Recognition of the mRNA interferase YafQ by a nanobody

The site considered here on YafQ, a bacterial mRNA interferase, poses a problem of mixed chemistry. Its strands and helices place nonpolar side chains among lysines, arginines and glutamates. A binder must cover the nonpolar surface while leaving the charged groups either in water or suitably paired.

Target sequence: MLTPVYTRQFERDTKRMKKRGKNLDKLKIIIRSIVSEEPLDAIHRDHKLIGNWKGRRECHIETDWLLIYMVESDRVVFERTGTHSDLFQL

Starting nanobody sequence: EVQLVESGGGLVKPGGSLRLSCAASGFTFSDYAMAWFRQAPGKEREFVSAIFVFGLTLYADSVKGRFTISRDNAKNSLYLQMNSLRAEDTAVYYCARYDFGPEGGELVKKDYWGQGTLVTVSS

Computed backbone of the complex, before any changes:
Amino acid sequence: MLTPVYTRQFERDTKRMKKRGKNLDKLKIIIRSIVSEEPLDAIHRDHKLIGNWKGRRECHIETDWLLIYMVESDRVVFERTGTHSDLFQL
Amino acid sequence: EVQLVESGGGLVKPGGSLRLSCAASGFTFSDYAMAWFRQAPGKEREFVSAIFVFGLTLYADSVKGRFTISRDNAKNSLYLQMNSLRAEDTAVYYCARYDFGPEGGELVKKDYWGQGTLVTVSS
Repeated sequence: MLTPVYTRQFERDTKRMKKRGKNLDKLKIIIRSIVSEEPLDAIHRDHKLIGNWKGRRECHIETDWLLIYMVESDRVVFERTGTHSDLFQL
Repeated sequence: EVQLVESGGGLVKPGGSLRLSCAASGFTFSDYAMAWFRQAPGKEREFVSAIFVFGLTLYADSVKGRFTISRDNAKNSLYLQMNSLRAEDTAVYYCARYDFGPEGGELVKKDYWGQGTLVTVSS
């Protein structure tokens, strides 16, 4: 079980997704699994990121709704959430 | 100045219940995620539960189904309802406020802790 922490940008990202009408319950379920160190269902396509995001992981809450997080030795940092455009175009 | 004051600890028999409270001041309480940690004698502090601004609650596996975290933003208060207490729940319980790291950084820290409240579960 990992200690959960989060960034200010993650908080702003969740507010934006809620404002867009996304169901945050889907996000909550995935976060609980990650914190408990339970494997994510294959449909969420959890995988490591490379390049500028090295050390982070990405999974899909929906097809175009991503969660970016970093697992450290005893904690998990939730860094970003949003669409591919939100996270990778700017 | 940020202040967090825990209360509600005490001595209870196994299977009993306690409700911990944390009074917060010196910041806009409703803007911050809050957590409970605990520290048993001779051990490091460990995560117990967190409540996030967007309504997510998280629990350590050892307390799931027995403990319930809640908050009352109008009273600037955080709570931990502890049921079905076990000897291994004996610890000093700390209220903590999450802090924010730099933009795009990973430096989210729990920089502010209360003084703690002792929970002893013993026959």

Nothing here is measured in the laboratory; structures and outcomes alike are computed predictions. Residues are numbered sequentially along each chain, without an antibody scheme. All mutations are in the binder, whose recognition loops are CDR1, CDR2 and CDR3. Each trial modifies the best design so far, and its mutations are carried forward only where stated.

Trial 1. L56Q/Y98M replaces Leu56, which lies against target Lys28, Ile31 and Arg32, and Tyr98, which covers target Pro4, Val5 and Tyr6 and hydrogen-bonds to the Pro4 backbone. The variant's affinity is estimated to be far lower than that of the starting design. No reliable pose emerges. Disturbing two contact patches at once may be responsible.

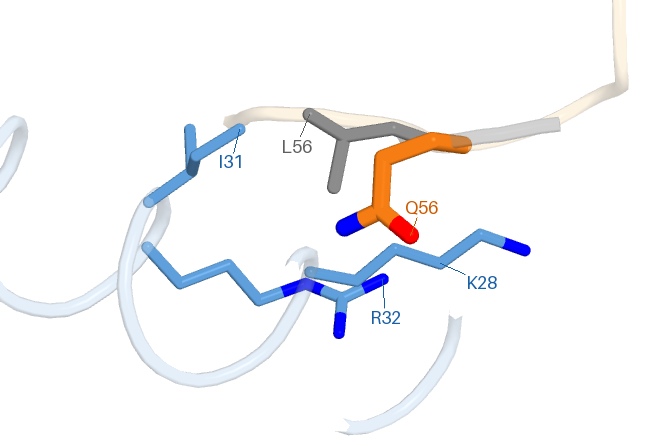
L56Q overlaid on the earlier pose, with the old side chain gray, the new one orange and target Lys28, Ile31 and Arg32 blue. Here and below, any dashes link polar atoms that lie close in one sampled model; the text follows the consensus of the predictions, so the two can differ.

Trial 2. F52S/L56S changes Phe52, which rests on target Pro4 and Tyr6, along with the helix-facing Leu56. The pair likely makes the nanobody a much looser binder. Its placement becomes uncertain, plausibly because two small, polar serines offer too little nonpolar surface.

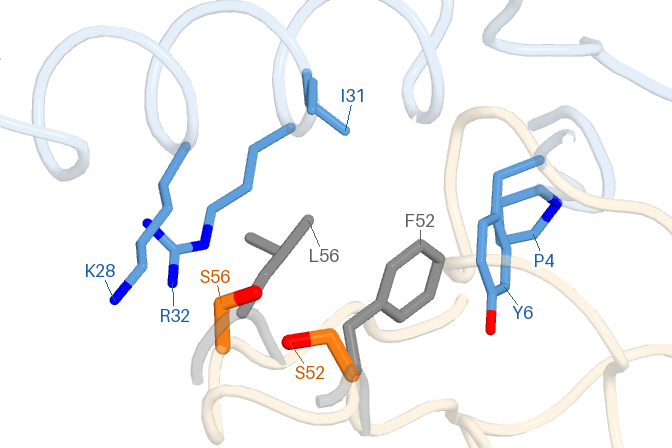
F52S/L56S overlaid on the earlier pose, near target Pro4, Tyr6, Lys28, Ile31 and Arg32.

Trial 3. F54E/L56W/D99W alters Phe54, which contacts target Phe10, Thr14 and Lys28, the neighboring Leu56, and Asp99, which grazes target Tyr6. The predicted binding verdict is much worsened. No dependable complex is available to explain this, although putting a charge where a phenyl ring packs is probably costly.

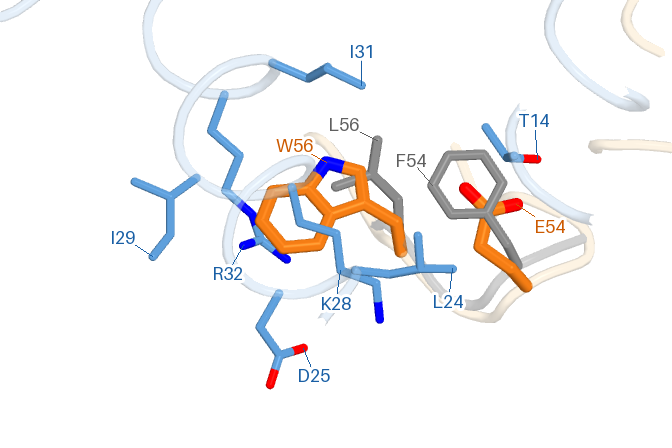
F54E/L56W overlaid on the earlier pose, near target Thr14, Leu24, Lys28 and Arg32.

Trial 4. Y98L/F100L exchanges two CDR3 rings, Tyr98 over target Pro4 to Tyr6 and Phe100 against target Tyr6 and Arg8. Once these mutations are made, the binder is expected to grip far more loosely than the starting design does. The pose is unresolved, suggesting that the starting arrangement of CDR3 relies on one or both rings.

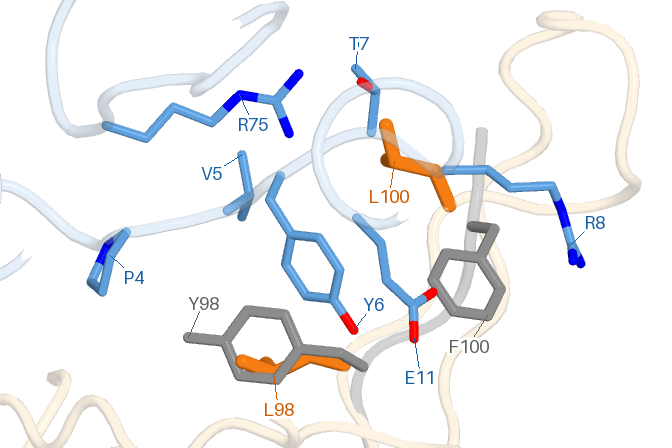
Y98L/F100L overlaid on the earlier pose, along target Pro4 to Arg8.

Trial 5. A33Q/F100Y changes Ala33, which touches target Tyr6 and forms a backbone hydrogen bond with it, and Phe100, another neighbor of that tyrosine. Affinity is estimated to be lower than that of the starting design. The new contacts are uncertain, but glutamine may crowd a space that suits alanine.

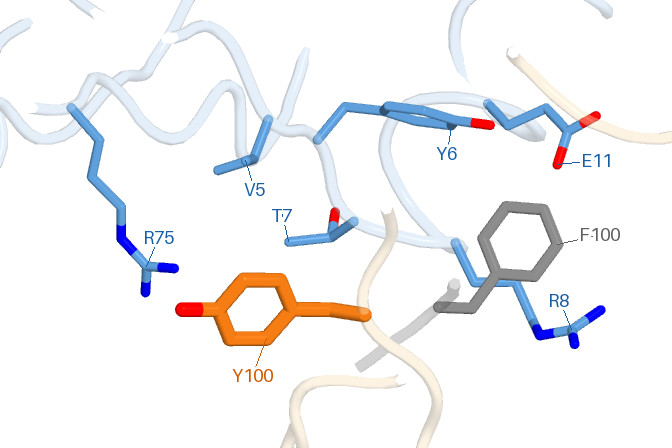
F100Y overlaid on the earlier pose, near target Val5, Tyr6 and Arg8.

Trial 6. L58F/Y98R replaces Leu58, seated among target Pro4, Ile31, Arg32 and Val35, and Tyr98 on the target's first strand. This likely makes a far looser binder, with no well-defined pose. Either the bulkier ring or an added positive charge near an arginine-rich surface could contribute.

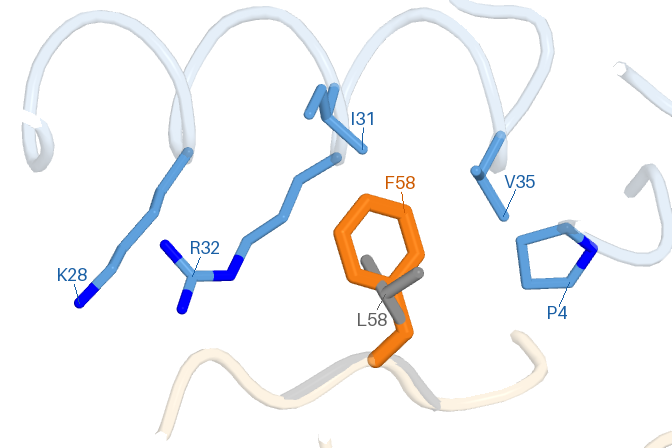
L58F overlaid on the earlier pose, near target Pro4, Ile31, Arg32 and Val35.

Trial 7. L58F/F100Y combines the same change at Leu58 with a hydroxyl on Phe100, beside target Tyr6 and Arg8. The computed verdict on binding is much worsened, and the geometry is unreliable. Both variants containing Phe58 fare badly, which hints at crowding, though neither isolates it.

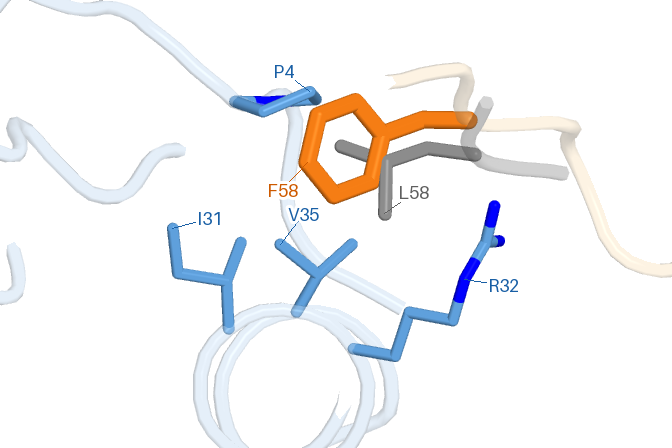
L58F with target Pro4, Ile31, Arg32 and Val35.

Trial 8. D31L/F52Y/L56Y alters Asp31, at the fringe of target Glu11, Phe52 on the target's first strand and Leu56 on its helix. With these mutations, the binder is predicted to hold the target much more loosely. It finds no convincing position, perhaps because the tyrosines bring extra bulk and hydroxyls that need partners.

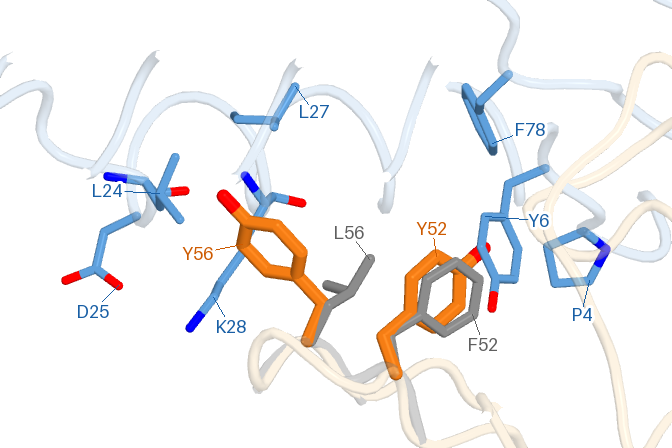
F52Y/L56Y overlaid on the earlier pose, near target Pro4, Tyr6, Leu27 and Lys28.

Trial 9. L58D/Y98F changes Leu58 in its largely nonpolar seat and removes the Tyr98 hydroxyl, a partner for the backbone of target Pro4. Estimated affinity is far below that of the starting design. No trustworthy pose results; burying a carboxylate and giving up a hydrogen bond are both plausible penalties.

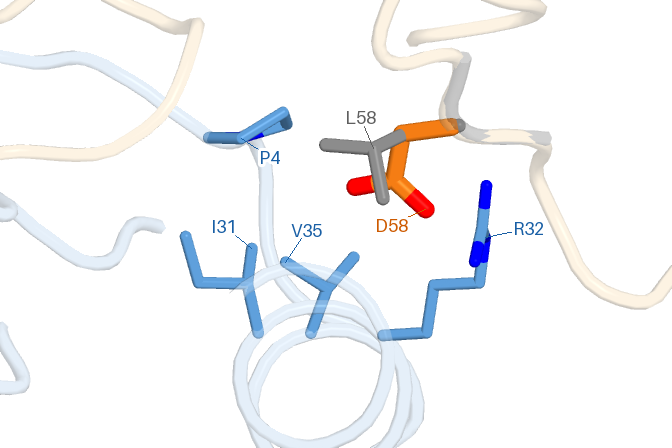
L58D overlaid on the earlier pose, near target Pro4, Ile31, Arg32 and Val35.

Trial 10. V53T/D99V/P102Y changes Val53 and Asp99, which only brush target Glu11 and Tyr6 respectively, and Pro102, which has no lasting contact. The combination likely makes a far tighter binder and becomes the best design so far. The pose shifts: Val99 lies along target Tyr6, Thr7 and Arg8, Tyr102 hydrogen-bonds to target Glu79, and Thr53 stays marginal. Binder Asp31 gains a salt bridge to target Lys15, while binder Tyr32 and Phe54 reach target Arg8 and Leu27. Some contacts lapse, including the hydrogen bond from binder Lys64 to target Ser36. Valine favors extended backbones and may help CDR3 pair with the target strand, but the mutations share the credit.

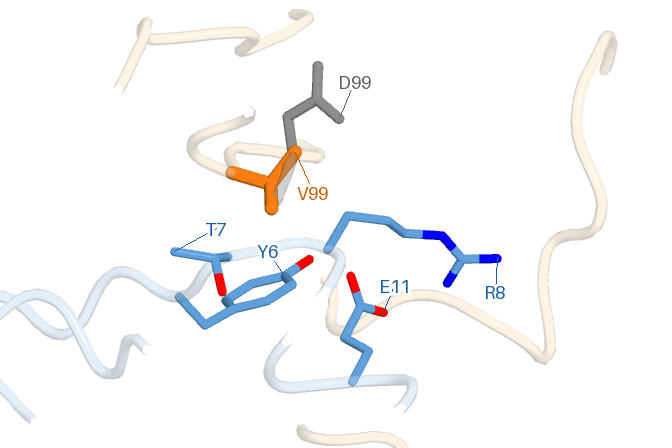
D99V with target Tyr6, Thr7, Arg8 and Glu11, the old binder overlaid on the new pose.

Trial 11. D31L/V99Y/F100L replaces the salt-bridging Asp31, the strand-facing Val99 and Phe100, which now touches target Val5, Arg75 and Val77 and pairs backbone to backbone with target Tyr6 and Arg8. Predicted binding is much worsened, and no clear pose remains. Loss of the ion pair or excess bulk at position 99 could explain it; the leucine at 100 cannot be judged separately.

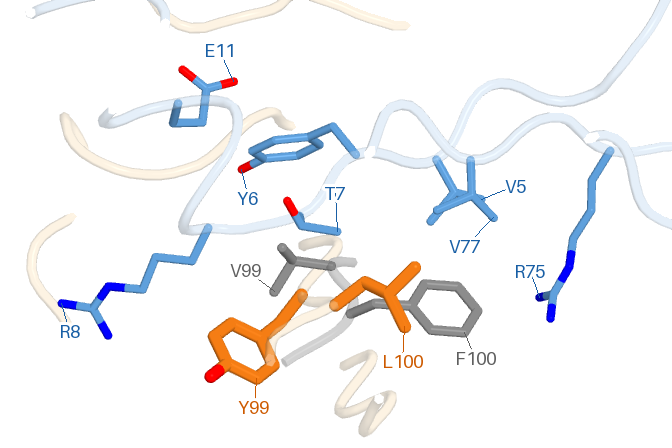
V99Y/F100L with target Val5 to Arg8, Arg75 and Val77.

Trial 12. L56F/Y102D changes Leu56, still against target Lys28, Ile31 and Arg32, and Tyr102, the partner of target Glu79. Once mutated, the binder is expected to grip far more loosely than the best design so far. Its contacts cannot be assigned, but aspartate may repel that glutamate, and phenylalanine may fit the helix poorly.

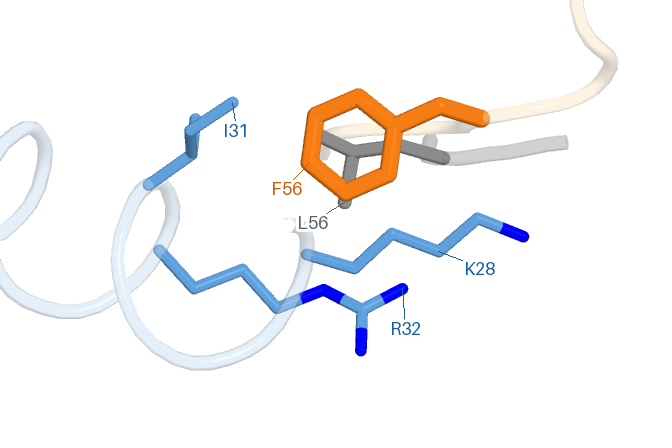
L56F with target Lys28, Ile31 and Arg32.

Trial 13. D31Y/T53E replaces Asp31, paired with target Lys15, and Thr53, just within reach of target Glu11. The variant's affinity is estimated to be far lower, and its pose is uncertain. Electrostatics offers a possible reason, since one mutation removes an attraction and the other may bring two acids together.

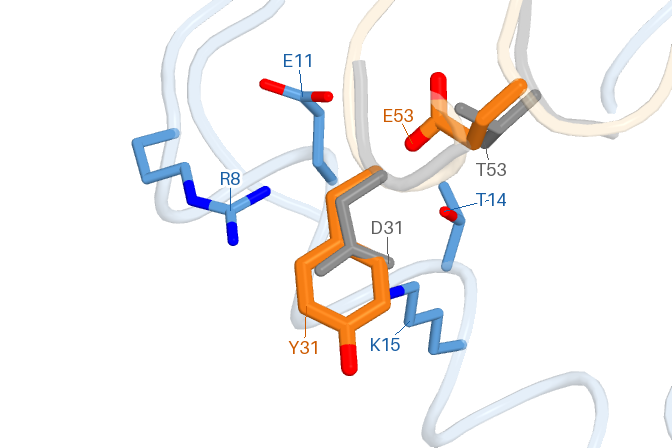
D31Y/T53E overlaid on the earlier pose, near target Arg8, Glu11, Thr14 and Lys15.

Trial 14. A33L/A50Y enlarges Ala33, which sits on target Tyr6 with backbone hydrogen bonds to it and to Glu11, and Ala50, which skims target Pro4. This likely makes a much looser binder. Leu33 adds contact with target Pro4 and Tyr50 covers target Thr3 and Pro4, but binder Phe37 loses Thr3 and binder Phe47 loses both. The larger side chains appear to gain their contacts at the framework's expense.

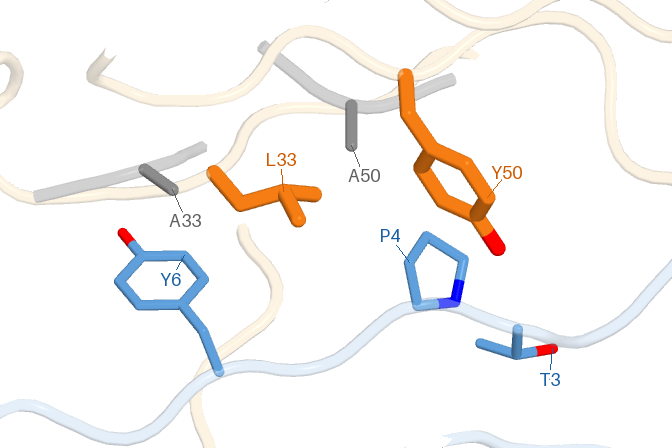
A33L/A50Y with target Thr3, Pro4 and Tyr6.

Trial 15. F100E/L107K changes Phe100, against target Val5, Arg75 and Val77, and Leu107, against target Glu79. The modelled verdict is much worsened binding. Glu100 forms a salt bridge with target Arg75 but loses Val77 and the backbone bond to Arg8, while Lys107 makes no stable contact. The ion pair apparently cannot repay the lost packing and backbone pairing.

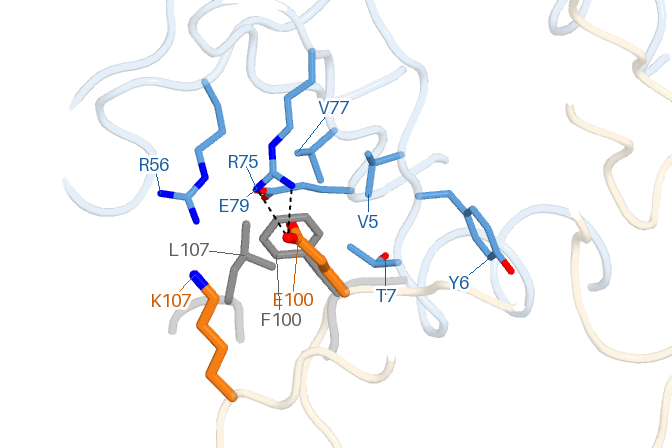
F100E/L107K with target Val5, Arg75, Val77 and Glu79.

Trial 16. G101E/K109E replaces Gly101, which has no persistent target contact, and Lys109, which lies near target Arg75. With both mutations, the binder is predicted to grip more tightly, and they are carried forward. Glu109 forms a salt bridge with that arginine, Glu101 rests against target Arg8, and binder Phe100 and Leu107 gain contact with target Thr7. Turning repulsion into attraction is a likely reason, although K109E is not tested alone.

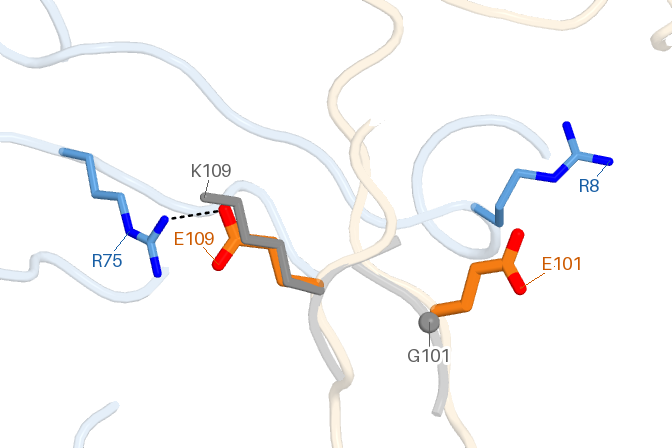
G101E/K109E with target Arg8 and Arg75.

Trial 17. A33F/F52E/T57W alters Ala33 and Phe52, both against target Tyr6, and Thr57, in slight contact with target Arg32. Affinity is estimated to be far lower than that of the best design so far. Phe33 extends to target Phe10 and Glu11, Glu52 hydrogen-bonds to target Tyr6, and the Trp57 backbone bonds to target Arg32. However, binder Phe54 loses target Phe10 and binder Phe100 loses target Val77. Displaced packing and a partly buried charge may outweigh the additions.

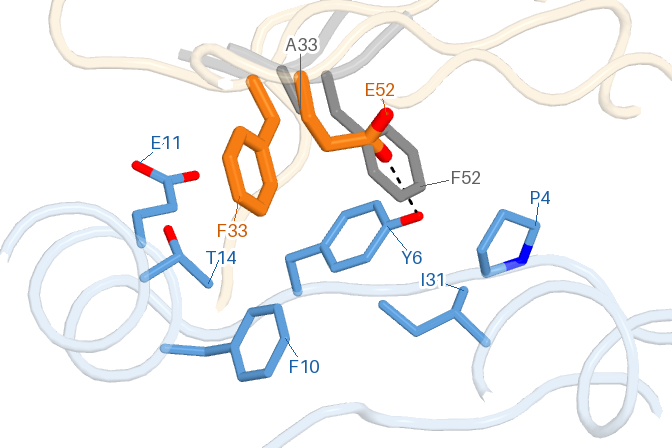
A33F/F52E with target Pro4, Tyr6, Phe10 and Glu11.

Trial 18. F52V/F100H replaces Phe52, on target Tyr6, and Phe100, on target Val5, Thr7, Arg75 and Val77. The pair likely yields a looser binder. Val52 still touches the target tyrosine, but binder Ala33 no longer rests on it. His100 keeps the backbone bonds yet packs only against target Val5, so reduced nonpolar coverage is the probable cost.

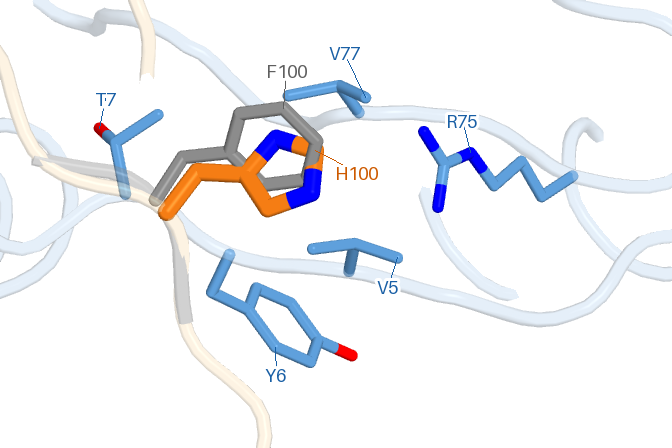
F100H with target Val5, Thr7, Arg75 and Val77.

Trial 19. Y98L/F100L changes Tyr98, which now touches target Val5 and hydrogen-bonds to target Arg75, and Phe100, with the contacts just described. The predicted binding verdict is improved, and both mutations are kept. Both leucines contact target Val5, and Leu100 retains target Thr7, Val77 and the backbone pairing; neither engages target Arg75. These contacts do not explain the gain. The same pair fares far worse in trial 4, suggesting that its effect depends on the intervening mutations and shifted pose.

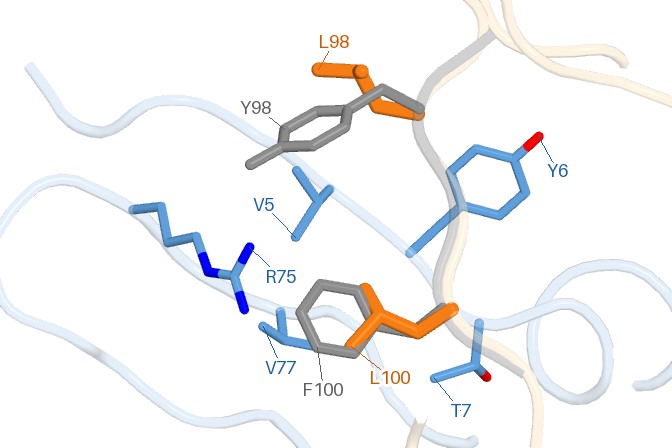
Y98L/F100L with target Val5, Thr7, Arg75 and Val77.

The best design overall is that of trial 19, which carries V53T/Y98L/D99V/F100L/G101E/P102Y/K109E. It is predicted to bind far better than the starting design, and its interface is modelled with confidence.

Final sequence: EVQLVESGGGLVKPGGSLRLSCAASGFTFSDYAMAWFRQAPGKEREFVSAIFTFGLTLYADSVKGRFTISRDNAKNSLYLQMNSLRAEDTAVYYCARLVLEYEGGELVEKDYWGQGTLVTVSS

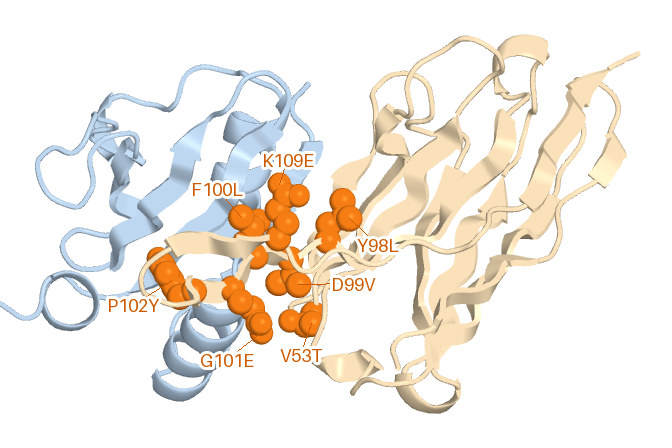
The final complex, with the target pale blue, the binder pale orange and side chains that differ from the start as orange spheres.

The predictions favor a binder whose CDR3 runs along target Val5 to Arg8, with backbone pairing at binder position 100 and nonpolar side chains at 98 to 100; leucine, valine and leucine suit the final pose. Binder Phe54, Leu56 and Leu58 supply nonpolar cover for the target helices, Phe52 and a small Ala33 meet target Tyr6, and framework Phe37 and Phe47 cover the target's amino terminus. Around this core, the favored polar pairings are binder Asp31 with target Lys15, binder Thr53 with target Glu11, binder Tyr102 with target Glu79, and binder Glu101 and Glu109 with target Arg8 and Arg75.

Because mutations are always tested in groups, preferences at single positions remain inferences. The predictions disfavor added bulk at binder positions 33, 50, 56 and 58, charged or small polar groups in the nonpolar core, and like charges facing each other. They also warn against gaining contacts by displacing established ones, and against assuming that a mutation behaves the same way once the pose has moved.